# Replacements in a minibinder against antibiotic biosynthesis monooxygenase

The target was an antibiotic biosynthesis monooxygenase from Pseudomonadota, possibly a single domain of the protein.

Target sequence: MLAIAYHFHVLPRHHDTFRHAWQAARDALTHTVGLRAHDFAEPRDRRDAFTLRLAWEDQTSFERFTRTWIGVWMVNGMGLARDAFARPIETHIDKAESALQTGKHAACPTHGKNRSAAS

Starting minibinder, 80 residues: MSLEEKLVRILEENPEARREFKSFARFLKGLYGKENPELKRIAERVIAARSKEELIELARQLVRVGPSKKFREFVSIMEQ

The two are predicted to dock like this:
Amino acid sequence: MLAIAYHFHVLPRHHDTFRHAWQAARDALTHTVGLRAHDFAEPRDRRDAFTLRLAWEDQTSFERFTRTWIGVWMVNGMGLARDAFARPIETHIDKAESALQTGKHAACPTHGKNRSAAS
Amino acid sequence: MSLEEKLVRILEENPEARREFKSFARFLKGLYGKENPELKRIAERVIAARSKEELIELARQLVRVGPSKKFREFVSIMEQ
């Protein structure tokens, strides 16, 4: 199992537009073959990043996702212009969780947590 | 070649693009469905389509009522 984290450094004035884009994309993303679980977290502070964590069945499933329309669209900015972001979208392997992810998200439609942390 | 003609060609030639188009229809429904009932109805039919021919006819209808920018993004990605 492979865990991937995306960090979206969205300027505060674009947060509502970004949330709307994520809500629109969530159903398409969660129907992706090989996705076992996901977690979408609000920034703790207005200037922190939104974080999307994806748990993939294996590296092949993640690589296939990166070539799908939704995978490409996501890393190109979720439909927002480049100037809506303080910095480029970051992608990281989340090694601490890669060996322990077990649930298949498609079999459990309950989605990840939204975190509106106090700033 | 028009955006509609490009879309139809891609869907005719590529089974993966047909599956991707259903995912795209689900996305458009989520993004615009509240404010555009016609788009929502057509997107739901795309998601439920059972044949290539049905999917392509619905794709023509969807592109005509949907935002051209989103369809250009989809086509651009699928042509790669």
């Amino acid at each position: 199992m492979l865990a991937i984290a995306y960090h979206f450094h969205v300027l505060p004035r674009h947060h509502d537009t970004f949330r709307h884009a994520w809500q629109a994309a969530r159903d398409a993303l969660t129907h992706t073959v090989g996705l076992r679980a996901h977690d979408f977290a609000e920034p703790r502070d207005r200037r922190d990043a939104f974080t999307l964590r994806l748990a993939w069945e294996d590296q092949t499933s993640f690589e296939r996702f990166t070539r799908t329309w939704i995978g490409v669209w996501m890393v190109n900015g979720m439909g927002l212009a480049r100037d809506a972001f303080a910095r480029p979208i970051e992608t990281h392997i989340d090694k601490a969780e890669s060996a322990l992810q077990t649930g298949k998200h498609a079999a459990c439609p309950t989605h990840g947590k939204n975190r509106s942390a106090a700033s | 070649m028009s955006l509609e003609e490009k879309l139809v060609r891609i869907l005719e030639e590529n089974p993966e693009a047909r599956r991707e188009f259903k995912s795209f229809a689900r996305f458009l429904k989520g993004l615009y469905g509240k404010e555009n009932p016609e788009l929502k109805r057509i997107a739901e039919r795309v998601i439920a389509a059972r044949s290539k021919e049905e999917l392509i006819e619905l794709a023509r209808q969807l592109v005509r009522v949907g935002p051209s920018k989103k369809f250009r993004e989809f086509v651009s990605i699928m042509e790669q």

The site was mostly helical. One stretch of the target offered small alanines (A24, A25, A28) beside polar D27 and H31, and another offered T68 and the hydrophobic W69, V72 and W73. Binder helix 2 spanned both, with F27 bridging them, while helix 5 brought F74 and I77 against target W69.

All structures and binding effects here came from computation rather than measurement. Each variant was made from, and compared with, the best design so far, called the incumbent. Target residues are labelled as such, and all others belong to the binder.

## E20L+F24I+L31V

Against the target, E20L+F24I+L31V was predicted to perform far worse than the starting design, which remained the incumbent. E20 had hydrogen-bonded to the backbone of target W69, F24 had rested against that tryptophan, and L31 had met target A24. The variant had no reliable pose. Losing the hydrogen bond and an aromatic ring could explain that, but the replacements were not separated.

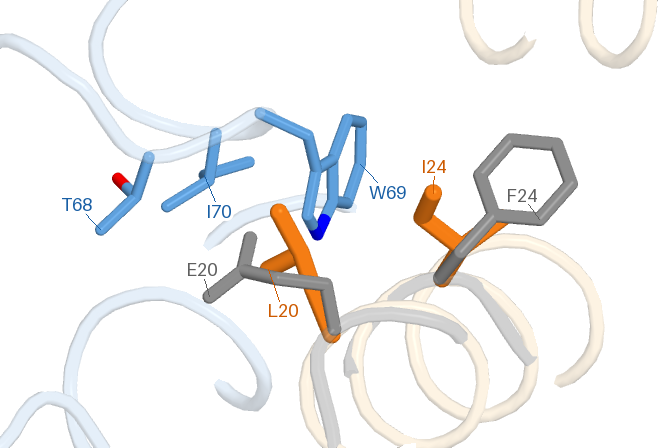
E20L+F24I is overlaid on the earlier pose near target T68, W69 and I70, with old side chains gray, new ones orange and target residues blue. Here and below, any dashes link polar atoms that lie close in one sampled model; the text follows the consensus of the predictions, so the two can differ.

## G30N

The call for G30N was that predicted binding stayed flat. Glycine had only grazed target A24, whereas asparagine packed against it and hydrogen-bonded to target D27. The added contacts brought no evident benefit, and the incumbent stayed.

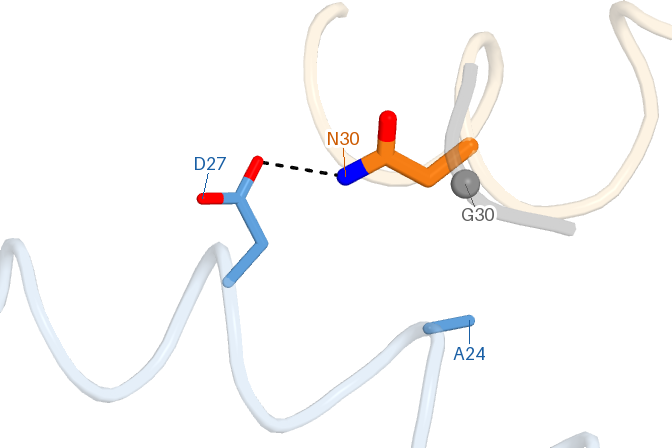
G30N is shown with target A24 and D27.

## E20A+F24L

With E20A+F24L, the binder was expected to grip far more loosely than the incumbent. It could not be placed with confidence. Alanine cannot make glutamate's side-chain hydrogen bond to target W69, and leucine lacks the flat ring that F24 had set against that residue. Either loss may have mattered.

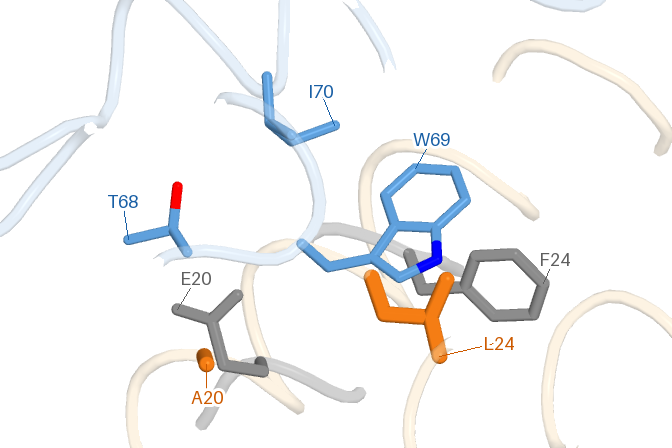
E20A+F24L is shown with target T68, W69 and I70.

## E73F

E73F was predicted to outperform the incumbent, and it was carried forward. Glutamate had hardly reached target W73, but phenylalanine packed against both target V72 and W73. A nonpolar ring probably suited this hydrophobic patch better than a carboxylate, which is costly to take out of water. On helix 2, R26 also gained a salt bridge to target D27 and contact with target A28.

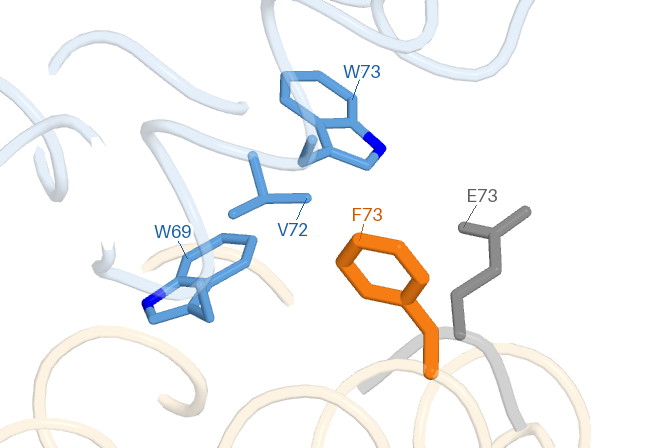
E73F is shown with target W69, V72 and W73.

## E20W+F27M+I77T

For E20W+F27M+I77T, computed binding was sharply down. F27 had linked target A24 and A25 with target W69 and W73, while E20 and I77 had both touched target W69. No dependable pose emerged. Removing the bridging ring, adding bulk at 20 and making 77 polar were all plausible causes.

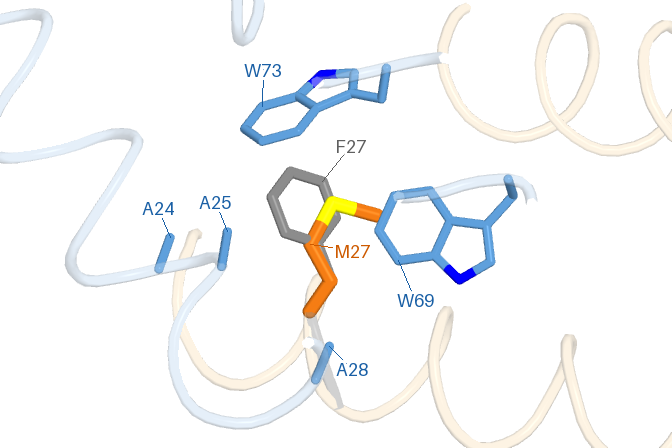
F27M is overlaid on the earlier pose with target A24, A25, A28, W69 and W73.

## L31F+M78E

Once L31F+M78E was made, the modelled grip was tighter, and this became the incumbent. Leucine had touched only target A24, while the larger phenylalanine also reached target H20 and A21. Position 78 merely brushed target W69 before and after.

Elsewhere, R26 gained packing with target D27, F73 with target W69, and I77 with target T68. Target W69 lost its backbone hydrogen bond to E20 and its packing with S23. The wider reach of F31 was an attractive explanation, but M78E could also have contributed.

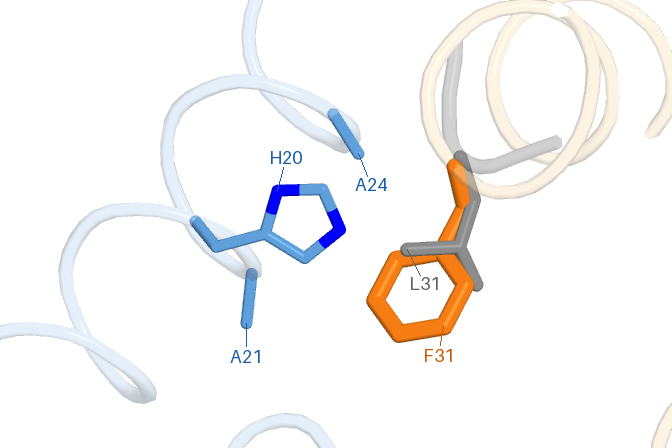
L31F is shown with target H20, A21 and A24.

## G30N with F31, F73 and E78 present

On this background, G30N was predicted to perform better than the incumbent and was kept. Asparagine again turned a glancing touch on target A24 into packing, this time without the hydrogen bond to target D27. The same replacement had been neutral earlier, so its value apparently depended on the intervening changes, perhaps the neighbouring F31.

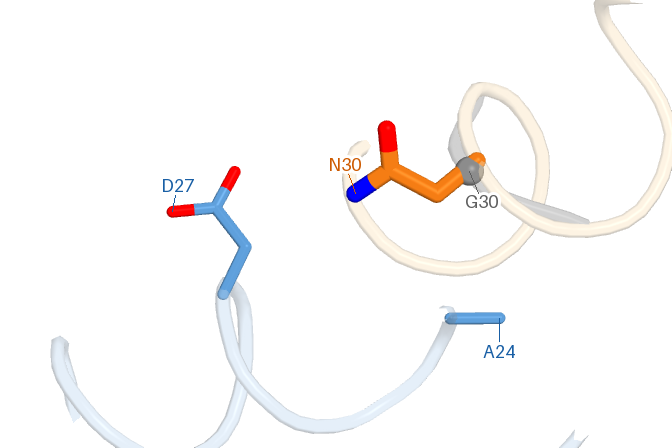
G30N is shown beside target A24 and D27.

## E20D

The call for E20D was a steep fall in predicted binding. Glutamate had lain against target T68 and W69, and the aspartate variant had no trustworthy pose. Aspartate keeps the charge but is one methylene shorter and less favorable in a helix, so negative charge alone seemed insufficient here.

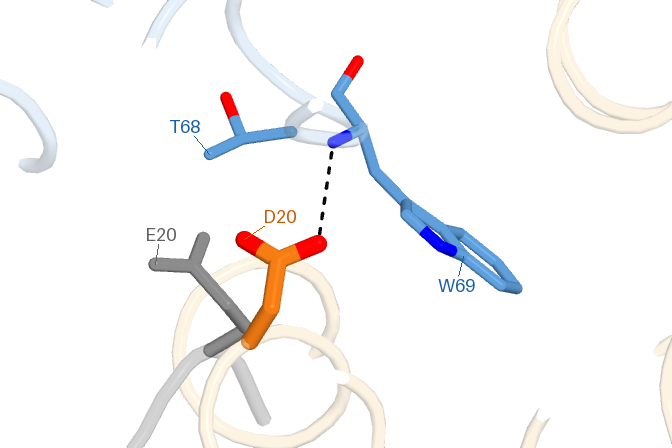
E20D is shown with target T68 and W69.

## F31K

With F31K, the binder was expected to hold the target much more loosely. The ring had covered target H20, A21 and A24, and with lysine the binder's placement became uncertain. Trading a broad nonpolar surface for a flexible, charged chain may have removed packing that this particular incumbent depended on.

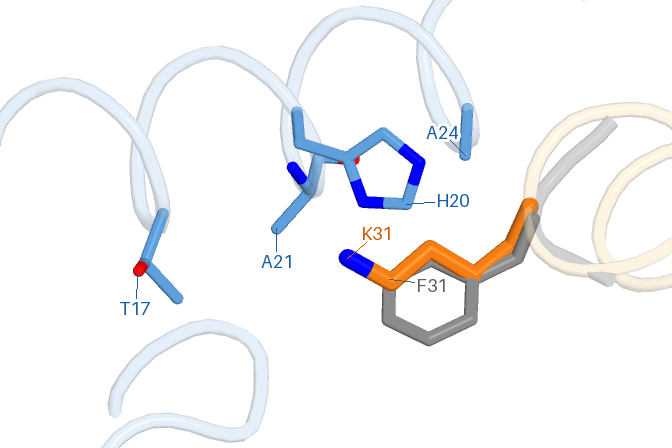
F31K is overlaid on the earlier pose with target T17, H20, A21 and A24.

## N30Y

N30Y was predicted to perform far worse than the incumbent. Tyrosine kept the contact with target A24 and added packing against target D27, so the contacts did not explain the drop. A bulky ring beside that carboxylate may have been a poor fit.

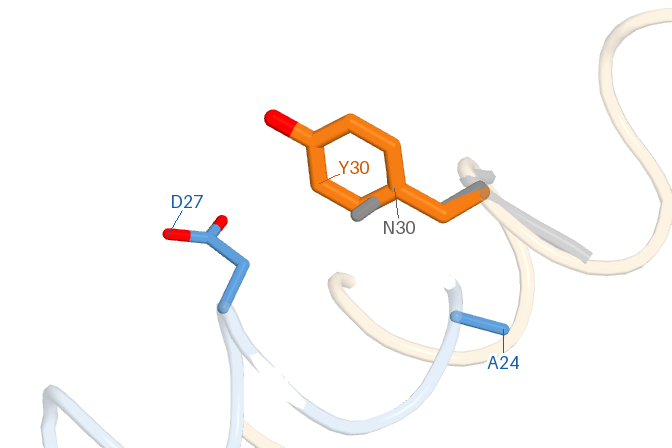
N30Y is shown with target A24 and D27.

## K70H

For K70H, computed binding was down by a wide margin. Neither lysine nor histidine made steady contact with the target from this helix 5 position. An effect on charge or helix stability was possible, but the interface offered no explanation.

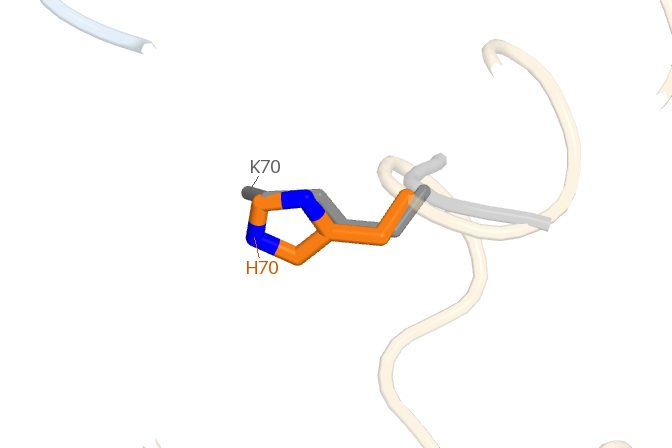
K70H is shown with no target residue close enough to draw.

## F31K+P67D+S68R

Once F31K+P67D+S68R was made, the binder was predicted to grip more tightly, and all three replacements were carried forward. K31 retained contact with target A24 but gave up target H20 and A21. Neither loop position 67 nor helix 5 position 68 touched the target steadily, before or after.

Since F31K alone had been strongly unfavorable on the same incumbent, P67D, S68R or both evidently changed the balance. Aspartate just ahead of a helix can cap its N-terminus, so better seating of helix 5 was one possibility, though the contacts did not establish it.

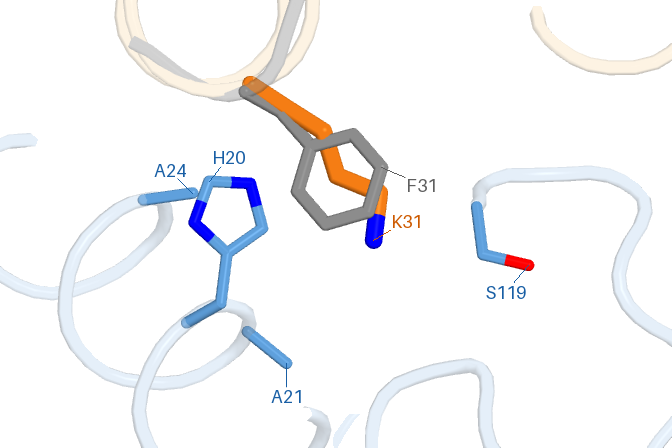
F31K is shown with target H20, A21, A24 and S119.

## E20M+F27Y

Against the target, E20M+F27Y was modelled as far worse than the incumbent. E20 had been touching target T68, and F27 had sat between the target's alanines and tryptophans. No convincing pose remained. Tyrosine's hydroxyl might have been hard to bury there, but the loss of E20 could equally have been responsible.

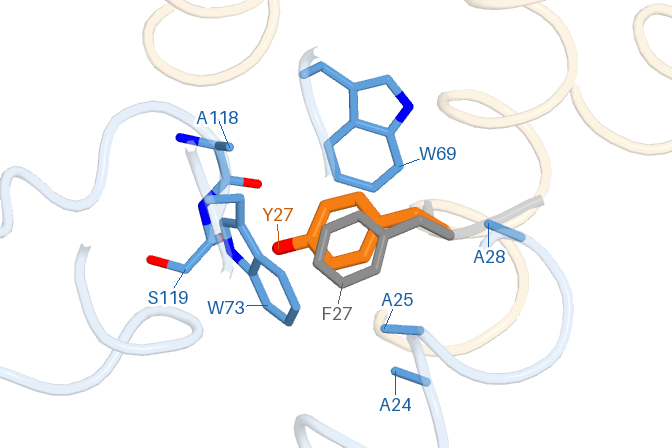
F27Y is overlaid on the earlier pose with target A24, A25, A28, W69, W73, A118 and S119.

## F27Y+K31H+F74M

The call for F27Y+K31H+F74M was that predicted binding dropped heavily. The replacements altered the bridging ring, the K31 contact with target A24 and the F74 contact with target W69, and the pose was unresolved. Suspicion again fell on tyrosine at 27, although it was not tested alone.

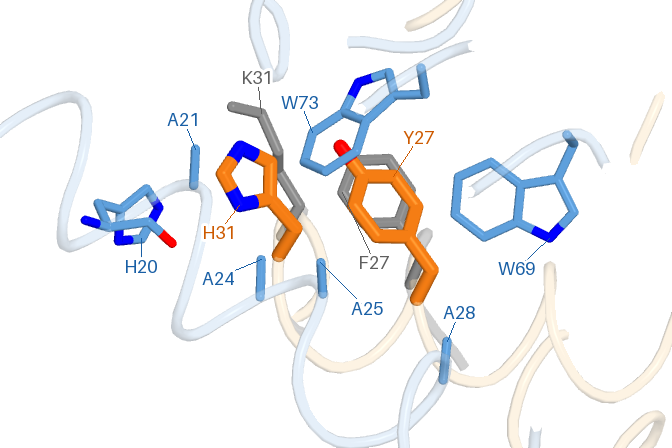
F27Y+K31H is overlaid on the earlier pose with target H20, A21, A24, A25, A28, W69 and W73.

## K31V+K70Y+Q80D

With K31V+K70Y+Q80D, the expected grip was far looser. In this incumbent, K31 met target A24, while K70 packed against target A118 and hydrogen-bonded to the backbone of target S119. Q80 had no steady partner. The variant could not be placed reliably, perhaps because tyrosine disrupted the hold on the target's tail or because valine suited helix 2 poorly.

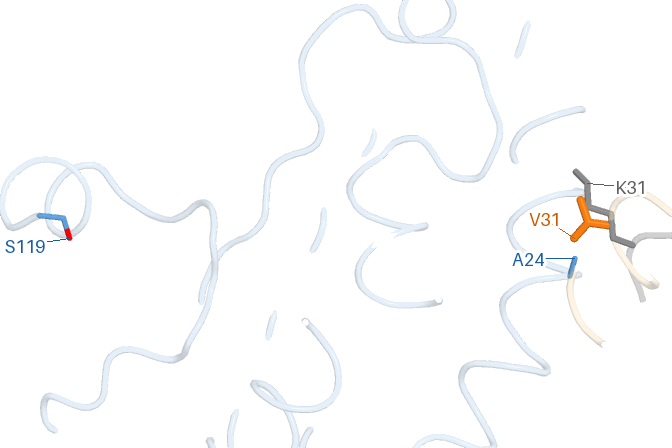
K31V is shown with target A24 and S119.

## N30G+F73K

N30G+F73K was predicted to perform much worse than the incumbent. Glycine reduced the packing on target A24 to a faint touch. F73 had contacted target W69, V72, W73 and A117, whereas lysine only skimmed target N76, and the binder shifted. Both replacements removed side chains that had helped individually, so both probably contributed.

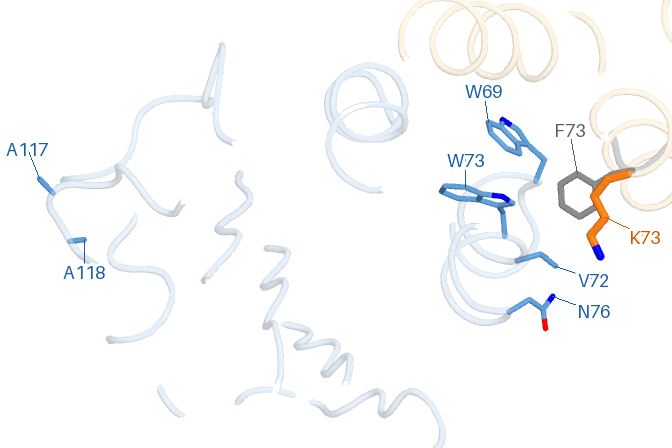
F73K is shown with target W69, V72, W73, N76, A117 and A118.

## R26K

For R26K, computed binding was far down. Arginine had packed along target D27, A28 and H31, with a salt bridge to the aspartate and a hydrogen bond to the histidine. Lysine kept only the packing on target D27, and a regained contact between E20 and target W69 did not compensate. With charge unchanged, the likely difference was arginine's longer reach and its flat guanidinium group, which can serve several partners at once.

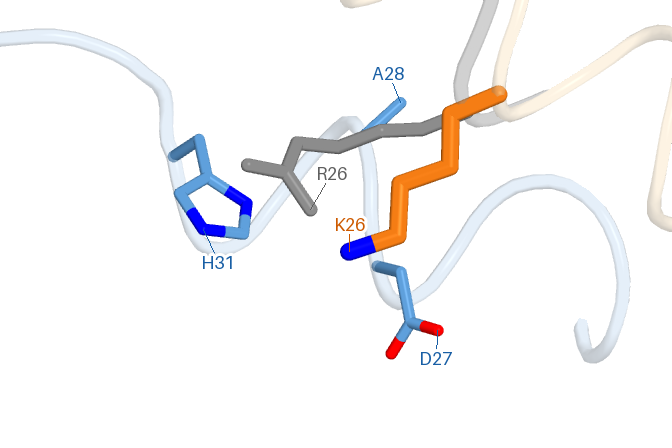
R26K is shown with target D27, A28 and H31.

## K69I

Once K69I was made, the modelled hold on the target was much weaker. K69 had made no steady target contact, yet the variant lacked a reliable pose. The contacts did not account for this, though a branched hydrophobic residue may have disturbed the start of helix 5.

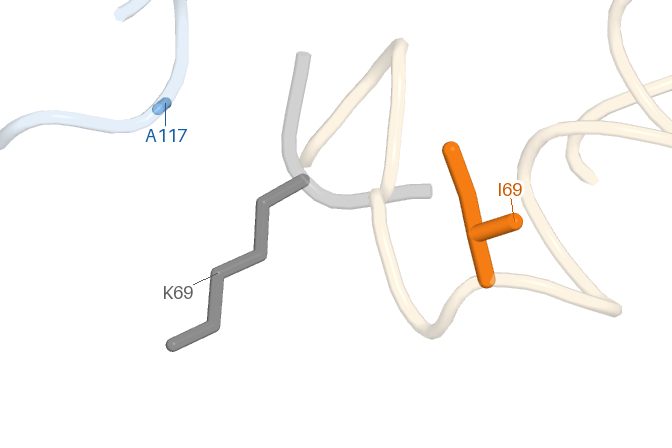
K69I is overlaid on the earlier pose with target A117.

## F74L

F74L was predicted to perform far worse than the incumbent. Phenylalanine had rested on target W69, and with leucine no well-defined pose was found. Leucine is also hydrophobic, so the ring's size and shape probably mattered, either against the tryptophan or within the binder's own core.

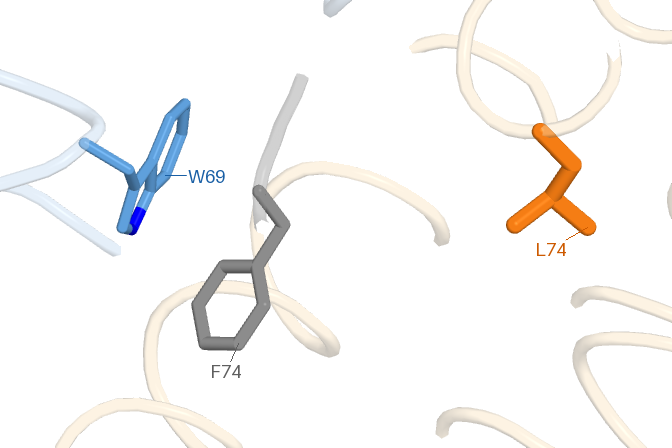
F74L is overlaid on the earlier pose with target W69.

## The resulting design

The overall best was the incumbent established by F31K+P67D+S68R. Relative to the start it carried G30N+L31K+P67D+S68R+E73F+M78E, and it was predicted to bind far better, with a confidently modelled interface.

Final sequence: MSLEEKLVRILEENPEARREFKSFARFLKNKYGKENPELKRIAERVIAARSKEELIELARQLVRVGDRKKFRFFVSIEEQ

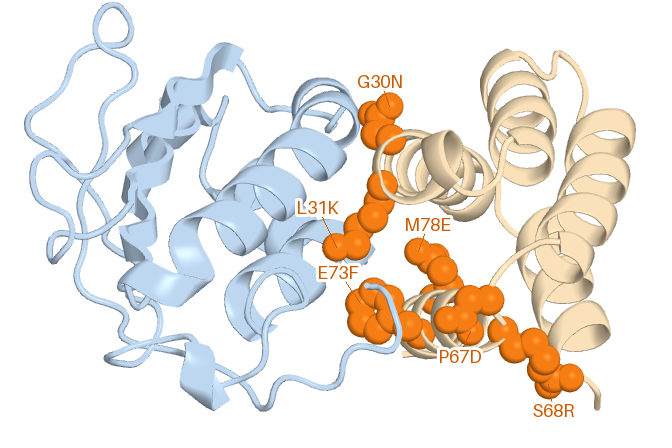
The whole final complex is shown with the target pale blue, the binder pale orange and side chains that differ from the start as orange spheres.

## What this target wanted from a binder

The predictions favored a largely aromatic surface around target W69, V72 and W73, supplied by F24, F27, F73, F74 and I77, with F27 also reaching the target's alanines. Single replacements supported phenylalanine at 73 and 74. The evidence for 24, 27 and 77 came only from combinations.

Around that surface, they favored specific polar side chains: arginine at 26 for target D27 and H31, glutamate at 20 beside target T68, and, in the later backgrounds, asparagine at 30 against target A24. S23 hydrogen-bonded to target W69 but was never varied, and K70 reached the target's tail in the final model. Position 31 depended on context, with phenylalanine favored alongside M78E and lysine only alongside P67D+S68R.

The predictions argued against removing the interface rings, putting a charge at 73 or tyrosine at 30, and treating E20D, R26K or F74L as harmless conservative swaps. They also favored keeping K69 and K70, since replacing either was costly even when it had no steady contact with the target.